Engineer: What is the target, and where does the binder sit?

Analyst: It is an ArsR-family DNA-binding transcriptional regulator from Asanoa, possibly just one domain. The site is an arginine-rich surface spanning a helix, a pair of strands and nearby loops. Nothing here has been made or measured; all structures and binding effects are predictions.

Engineer: The target sequence is: MTTMPQPSREQLDISRVLEALSNPIRQRVVAQLAATTDFRFTCGELLPDLPKSTATHHWRMLRDSGVVGVQRNGREFRAALRRDDLDARFPGLLDAVLTAVVPAHTELS

The starting antibody Fv is: VH: QVQLQQSGGGSVKPGGSLKLSCSASGFDLDEYLISWVRQTPEKRLEWVASMDMDGVTYYPDTVKGRFTISRDTVKNIVYLQMSSLRSEDTAMYYCVRHHFDDDYWGQGTTVTVSS VL: DVLLTQTPLSLPVSLGEQASISCRSSQSLLDKYGDNLLEWYLQKPGQSPKLLIYKASNRASGVPDRFSGSGSGTDFTLKISRVEAEDLGIYYCFQSYSDPFTFGGGTKLEIK

Predicted starting complex, target first:
Amino acid sequence: MTTMPQPSREQLDISRVLEALSNPIRQRVVAQLAATTDFRFTCGELLPDLPKSTATHHWRMLRDSGVVGVQRNGREFRAALRRDDLDARFPGLLDAVLTAVVPAHTELS
Amino acid sequence: QVQLQQSGGGSVKPGGSLKLSCSASGFDLDEYLISWVRQTPEKRLEWVASMDMDGVTYYPDTVKGRFTISRDTVKNIVYLQMSSLRSEDTAMYYCVRHHFDDDYWGQGTTVTVSS
Amino acid sequence: DVLLTQTPLSLPVSLGEQASISCRSSQSLLDKYGDNLLEWYLQKPGQSPKLLIYKASNRASGVPDRFSGSGSGTDFTLKISRVEAEDLGIYYCFQSYSDPFTFGGGTKLEIK
Repeated sequence: MTTMPQPSREQLDISRVLEALSNPIRQRVVAQLAATTDFRFTCGELLPDLPKSTATHHWRMLRDSGVVGVQRNGREFRAALRRDDLDARFPGLLDAVLTAVVPAHTELS
Repeated sequence: QVQLQQSGGGSVKPGGSLKLSCSASGFDLDEYLISWVRQTPEKRLEWVASMDMDGVTYYPDTVKGRFTISRDTVKNIVYLQMSSLRSEDTAMYYCVRHHFDDDYWGQGTTVTVSS
Repeated sequence: DVLLTQTPLSLPVSLGEQASISCRSSQSLLDKYGDNLLEWYLQKPGQSPKLLIYKASNRASGVPDRFSGSGSGTDFTLKISRVEAEDLGIYYCFQSYSDPFTFGGGTKLEIK
């Protein structure tokens, strides 16, 4: 497993993170990744129904912003949410976004 | 339509150099793991280089220091620069786009190293 | 390096019969996510290799269901339930579990 280049925790920028999280497709990816803490999801299985160029755009937005980390495993790439880094730099931000974007099975309390 | 069109092969004497080219269409090279794989006259397949999405390169010990994978993301071309060539480097060279459920192989380019 | 040993080296069959090819790895190819990082390729005469099976048991797109892969860890098998003329060529197993990536020596499937 080889971690792909990504911004360090200190290099995370709020404007780039918010831009990455502003799109419904990327929000769905982040919500899926929030269910785990490891690199079990392949990039391909998270956006299986999009044209490759469209999927690549979304992965670059998520990776370059630092919302998602990517590792090479053999011939494929796997993704994980950079939750610890996001929480350290922007406390409460990720949780607020996740609360807002997990709608179909989230109960109002 | 995904395509990989190869060029740049030929005959060269031991110690010589060649640069192979692989032109990609239908996808961007910097979105995939790209490899060079060679097939010897005995039909044995050997991996000889890879480049990942961020341009990090990987080589087996057999070619490390003699072969260099590089790319031009504007022209969408991946290259294999081969130097200090030996007779055992004689093979058909393929460029390969990897994906977990779908690999695409170029048509192959022959390299012959003989005195 | 991971050594992949294929048997047999040559496999003569009659059309319509089953063929079975073995690939044995010098180390386990099972990753921590439960995937066996072993592929099968077919190289038809005059063509580039083409992916048949990925992660030991999954057929690539467009591959007929007469092809099946099985096995885990170190021992893997490719089966062709009813050999057709278009299936003739050289079959390779391949691992990407550990760098360097390595191929098996190949099995030539031919008509007897």

Numbering runs sequentially along each chain. H: and L: mark the heavy and light chains, and unprefixed residues are the target's. In the first round, would D to G at position H:30, with L to F at H:33, hurt binding?

Analyst: No, likely no real effect. In CDR-H1, H:30 trades its salt bridge with R60 for a backbone hydrogen bond, while H:33 still rests against R72 and F77. New contacts with K52 and S53 may offset the backbone bonds that CDR-H3 loses to R75. The starting design remains the parent.

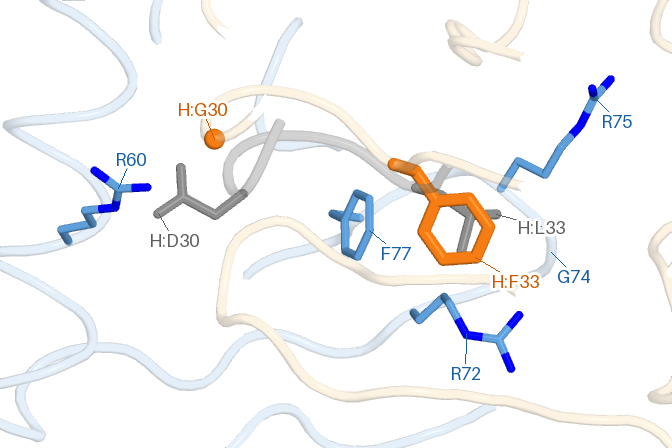
D to G at H:30 and L to F at H:33 near R60, R72 and F77, with old side chains gray, new ones orange and target residues blue. Throughout, dashed lines are the polar contacts of just the one model drawn; some don't hold up in repeat predictions, and the text doesn't count them.

Engineer: Does D to L at position L:31 improve binding, or is it a liability?

Analyst: It's predicted to be a severe liability. L:D31, in CDR-L1, hydrogen-bonds to N73, which a leucine side chain cannot do. The variant has no reliable pose, so that explanation is an inference.

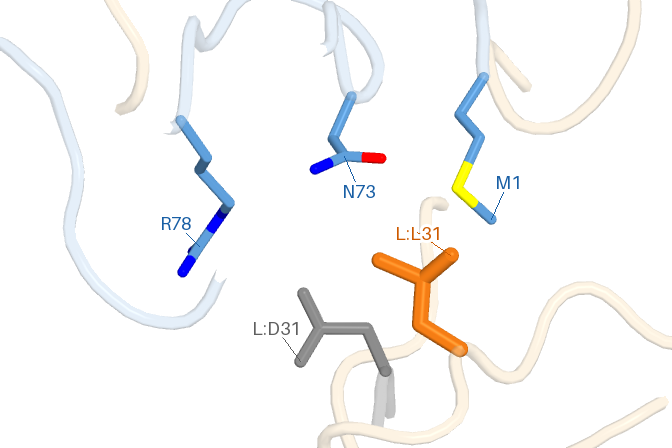
D to L at L:31, with target M1, N73 and R78.

Engineer: Comment on whether Y to D at position H:58 favours or disfavours binding.

Analyst: It is expected to do neither. The CDR-H2 tyrosine lies against R72, whereas aspartate makes no lasting contact. The ring seems dispensable, and an acid gains nothing just by being near an arginine. The parent stays.

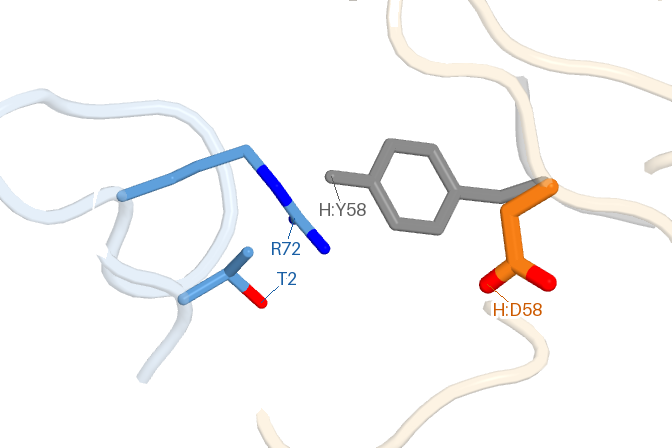
Y to D at H:58, with target T2 and R72.

Engineer: Would D to T at position L:35, with F to N at L:101, hurt?

Analyst: Yes, it's predicted to hurt. In the parent, L:D35 forms a salt bridge with R78, though close to the like-charged E76, and L:F101 in CDR-L3 grazes R72, G74 and R75. The variant cannot be placed with confidence, and neither swap can be blamed alone.

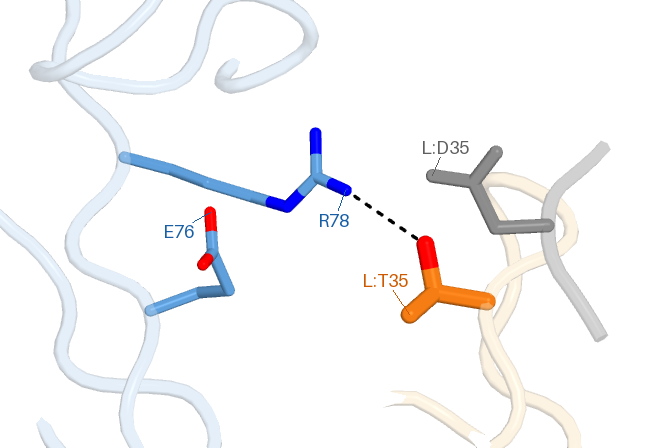
D to T at L:35, with target E76 and R78.

Engineer: Is E to R at position L:39 an improvement or a liability?

Analyst: A major liability, by prediction. L:E39 sits against R75 and forms a salt bridge with it. No dependable pose emerges, but reversing the charge would plausibly turn that attraction into repulsion.

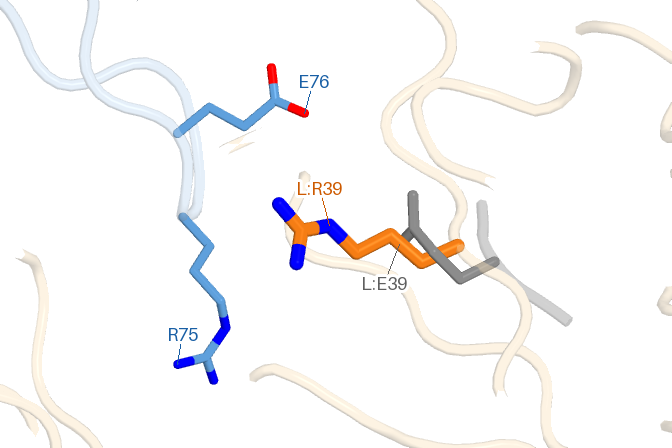
E to R at L:39, with target R75 and E76.

Engineer: How do Y to H at position H:32 and S to D at L:96 together bear on binding?

Analyst: They are predicted to disfavour it strongly. H:Y32 only brushes K52 and F77, while the small L:S96 fits against G74 and R75. Aspartate might crowd that turn or sit too near L:E39, but with paired swaps and an uncertain pose, the cause stays open.

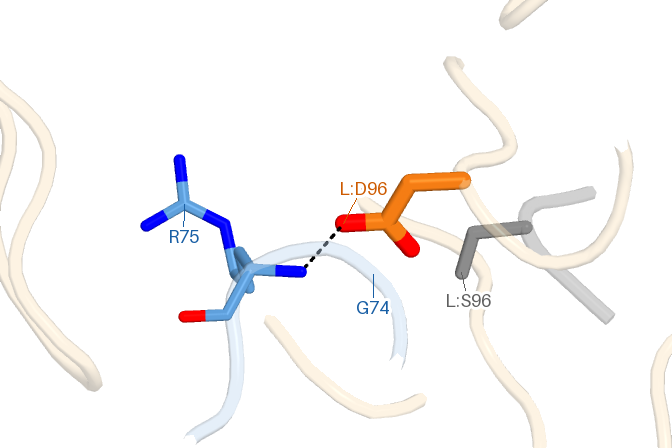
S to D at L:96, with target G74 and R75.

Engineer: Would F to T at position L:101 weaken the hold on the target?

Analyst: No, the predicted effect is negligible. The ring's glancing contacts disappear, and threonine makes no steady ones. Elsewhere, H:F100 gains packing on R75 while H:Y58 leaves R72. Phenylalanine apparently contributes little here, and the parent is unchanged.

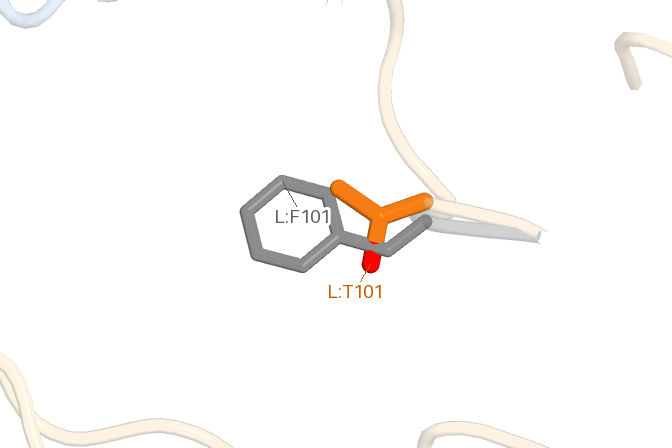
F to T at L:101, with the old binder laid onto the new pose and no target residue near enough to draw.

Engineer: Do L to F at position H:29 and D to N at L:35 help, or are they a liability?

Analyst: Neither; the pair is modelled as neutral. H:29 makes no stable target contact in either form. Asparagine at L:35 gives up the R78 salt bridge but also removes the like charge beside E76, and the two may cancel. That bridge appears not to be essential. We keep the parent.

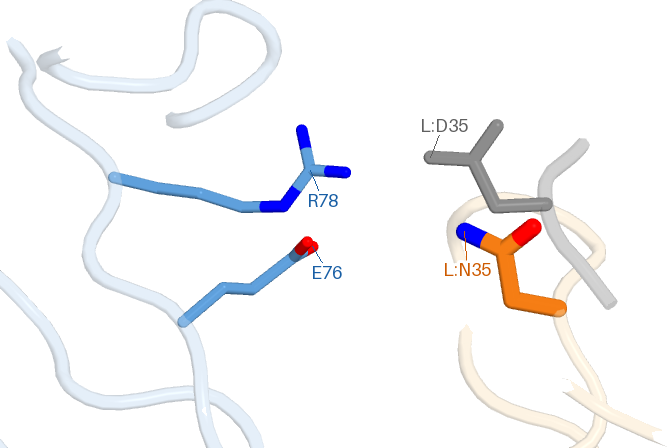
D to N at L:35, with target E76 and R78.

Engineer: Comment on L to F at position H:33 combined with Y to W at L:33.

Analyst: It should neither favour nor disfavour binding. H:F33 adds R75 to its contacts with R72 and F77. In CDR-L1, L:W33 keeps F39 and R78 and reaches N73, but loses M1 and R40. The larger rings rearrange contacts without a net gain, so neither is kept.

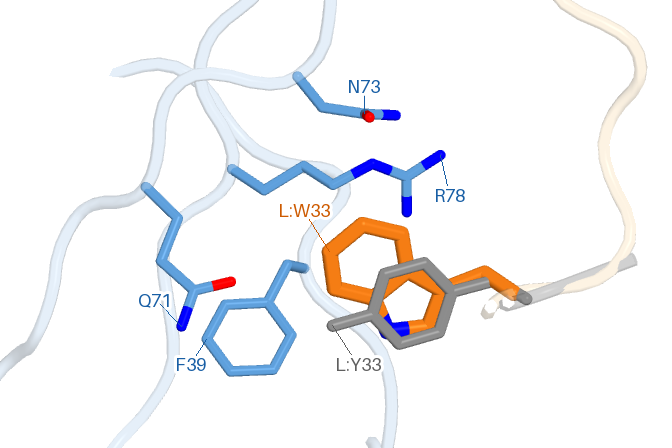
Y to W at L:33, with the old binder laid onto the new pose and target F39, Q71, N73 and R78.

Engineer: Would Y to F at position L:33, with F to W at L:101, hurt binding?

Analyst: No, it is predicted to help a great deal, actually. L:F33 keeps the tyrosine's contacts with M1, F39, R40 and R78, so the hydroxyl seems unnecessary. L:W101 presses against R75, which phenylalanine only skimmed, and a broad indole suits arginine's flat, charged end. H:E31 and H:Y32 also engage K52, while H:L33 leaves R72. The credit can't be divided between the swaps, and both enter the new parent.

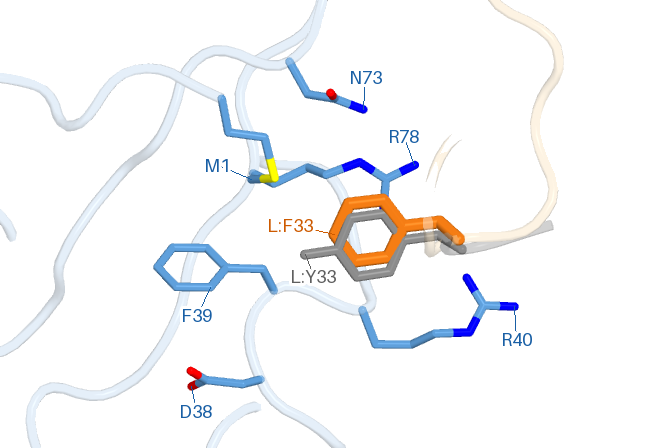
Y to F at L:33, with target M1, D38, F39, R40, N73 and R78.

Engineer: Does F to L at position L:33 improve on that, or is it a liability?

Analyst: It's a large liability in the predictions. Leucine still touches M1, R40 and R78 but loses F39. Since tyrosine, tryptophan and phenylalanine all reach F39, the position probably needs an aromatic ring and not merely a hydrophobic group. L:F33 stays.

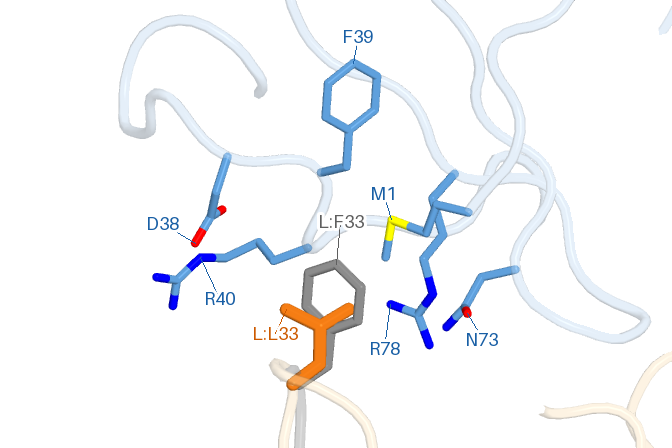
F to L at L:33, with target M1, D38, F39, R40, N73 and R78.

Engineer: Do L to Y at position H:33 and D to L at H:52 favour or disfavour binding?

Analyst: They are expected to disfavour it. H:Y33 adds R72 to its F77 contact, and H:L52 meets M4 and F77 just as aspartate does, so the local contacts don't explain the drop. Farther off, H:E31 shifts from K52 and T56 to a bond with the S53 backbone, and L:F33 loses R40, which may matter. Both swaps are dropped.

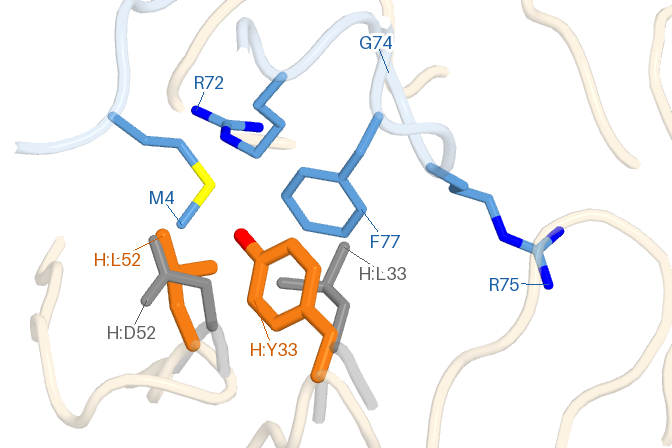
L to Y at H:33 and D to L at H:52, with target M4, R72, R75 and F77.

Engineer: Would D to F at position H:54 hurt how the binder sticks?

Analyst: No, it should help. This CDR-H2 aspartate forms a salt bridge with R63, whereas phenylalanine nestles among W59, R60, R63 and V70. Neighbouring H:M53 moves from F77 to W59. Covering that patch of nonpolar surface and arginine side chains seems worth more than the ion pair. This becomes the parent.

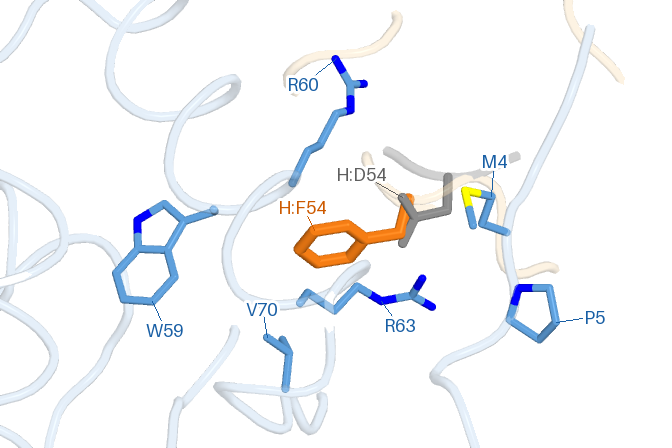
D to F at H:54, with target W59, R60, R63 and V70.

Engineer: Is H to S at position H:99 a gain or a liability?

Analyst: Neither; it's computed to be neutral. This CDR-H3 residue hydrogen-bonds to R75 through its backbone, and serine does the same, which likely explains the tolerance. The parent keeps histidine.

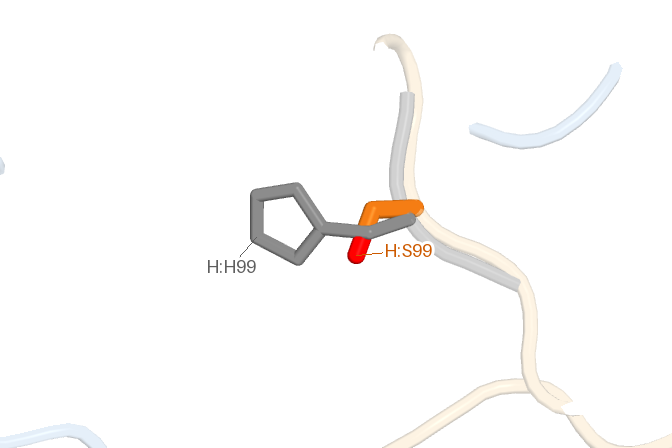
H to S at H:99, with no target residue near enough to draw.

Engineer: Comment on whether M to D at position H:53 favours or disfavours binding.

Analyst: It is predicted to disfavour it heavily. The backbone hydrogen bond to R60 survives, but the packing against W59 goes. A short, charged side chain presumably cannot replace methionine's flexible, nonpolar one beside that ring. The parent stands.

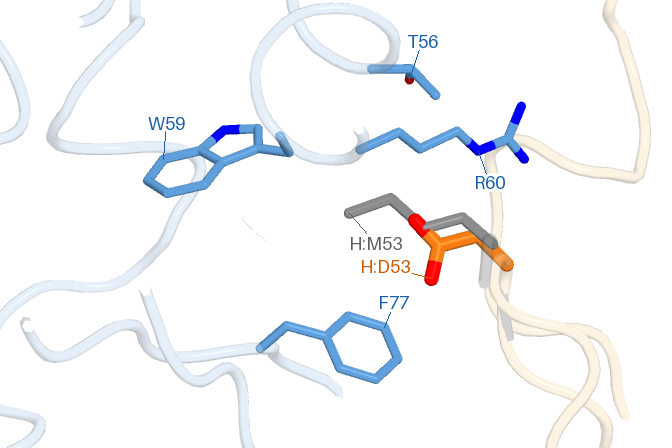
M to D at H:53, with target T56, W59, R60 and F77.

Engineer: Which design is best overall?

Analyst: The one carrying Y to F at L:33, F to W at L:101 and D to F at H:54. It is predicted to bind far better than the start, with a confidently modelled interface.

Its sequence is: VH: QVQLQQSGGGSVKPGGSLKLSCSASGFDLDEYLISWVRQTPEKRLEWVASMDMFGVTYYPDTVKGRFTISRDTVKNIVYLQMSSLRSEDTAMYYCVRHHFDDDYWGQGTTVTVSS VL: DVLLTQTPLSLPVSLGEQASISCRSSQSLLDKFGDNLLEWYLQKPGQSPKLLIYKASNRASGVPDRFSGSGSGTDFTLKISRVEAEDLGIYYCFQSYSDPWTFGGGTKLEIK

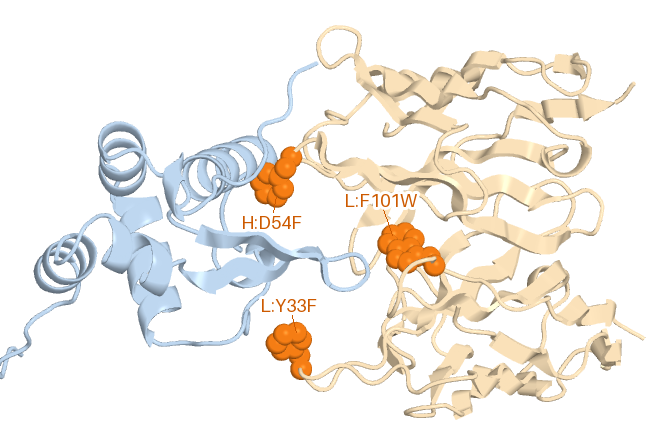
The whole final complex, with the target pale blue, the binder pale orange and side chains that differ from the start as orange spheres.

Engineer: What does this target want from a binder?

Analyst: The predictions favour surrounding R75 with acidic and aromatic side chains. L:E39 and H:D103 supply the charges and L:W101 a ring, although only L:E39 is varied alone in its final form. They also favour an aromatic at L:33 against F39, with phenylalanine in the best design, and nonpolar H:M53 and H:F54 over the W59 patch. L:31 appears to need a hydrogen-bonding side chain, and serine is the safer choice at L:96. H:58 and H:99 look tolerant.

Avoid a positive charge at L:39, leucine at L:31 or L:33, and aspartate at H:53. Despite the target's many arginines, adding acids brings no predicted gain here, while the predicted improvements both involve aromatic rings lying against them.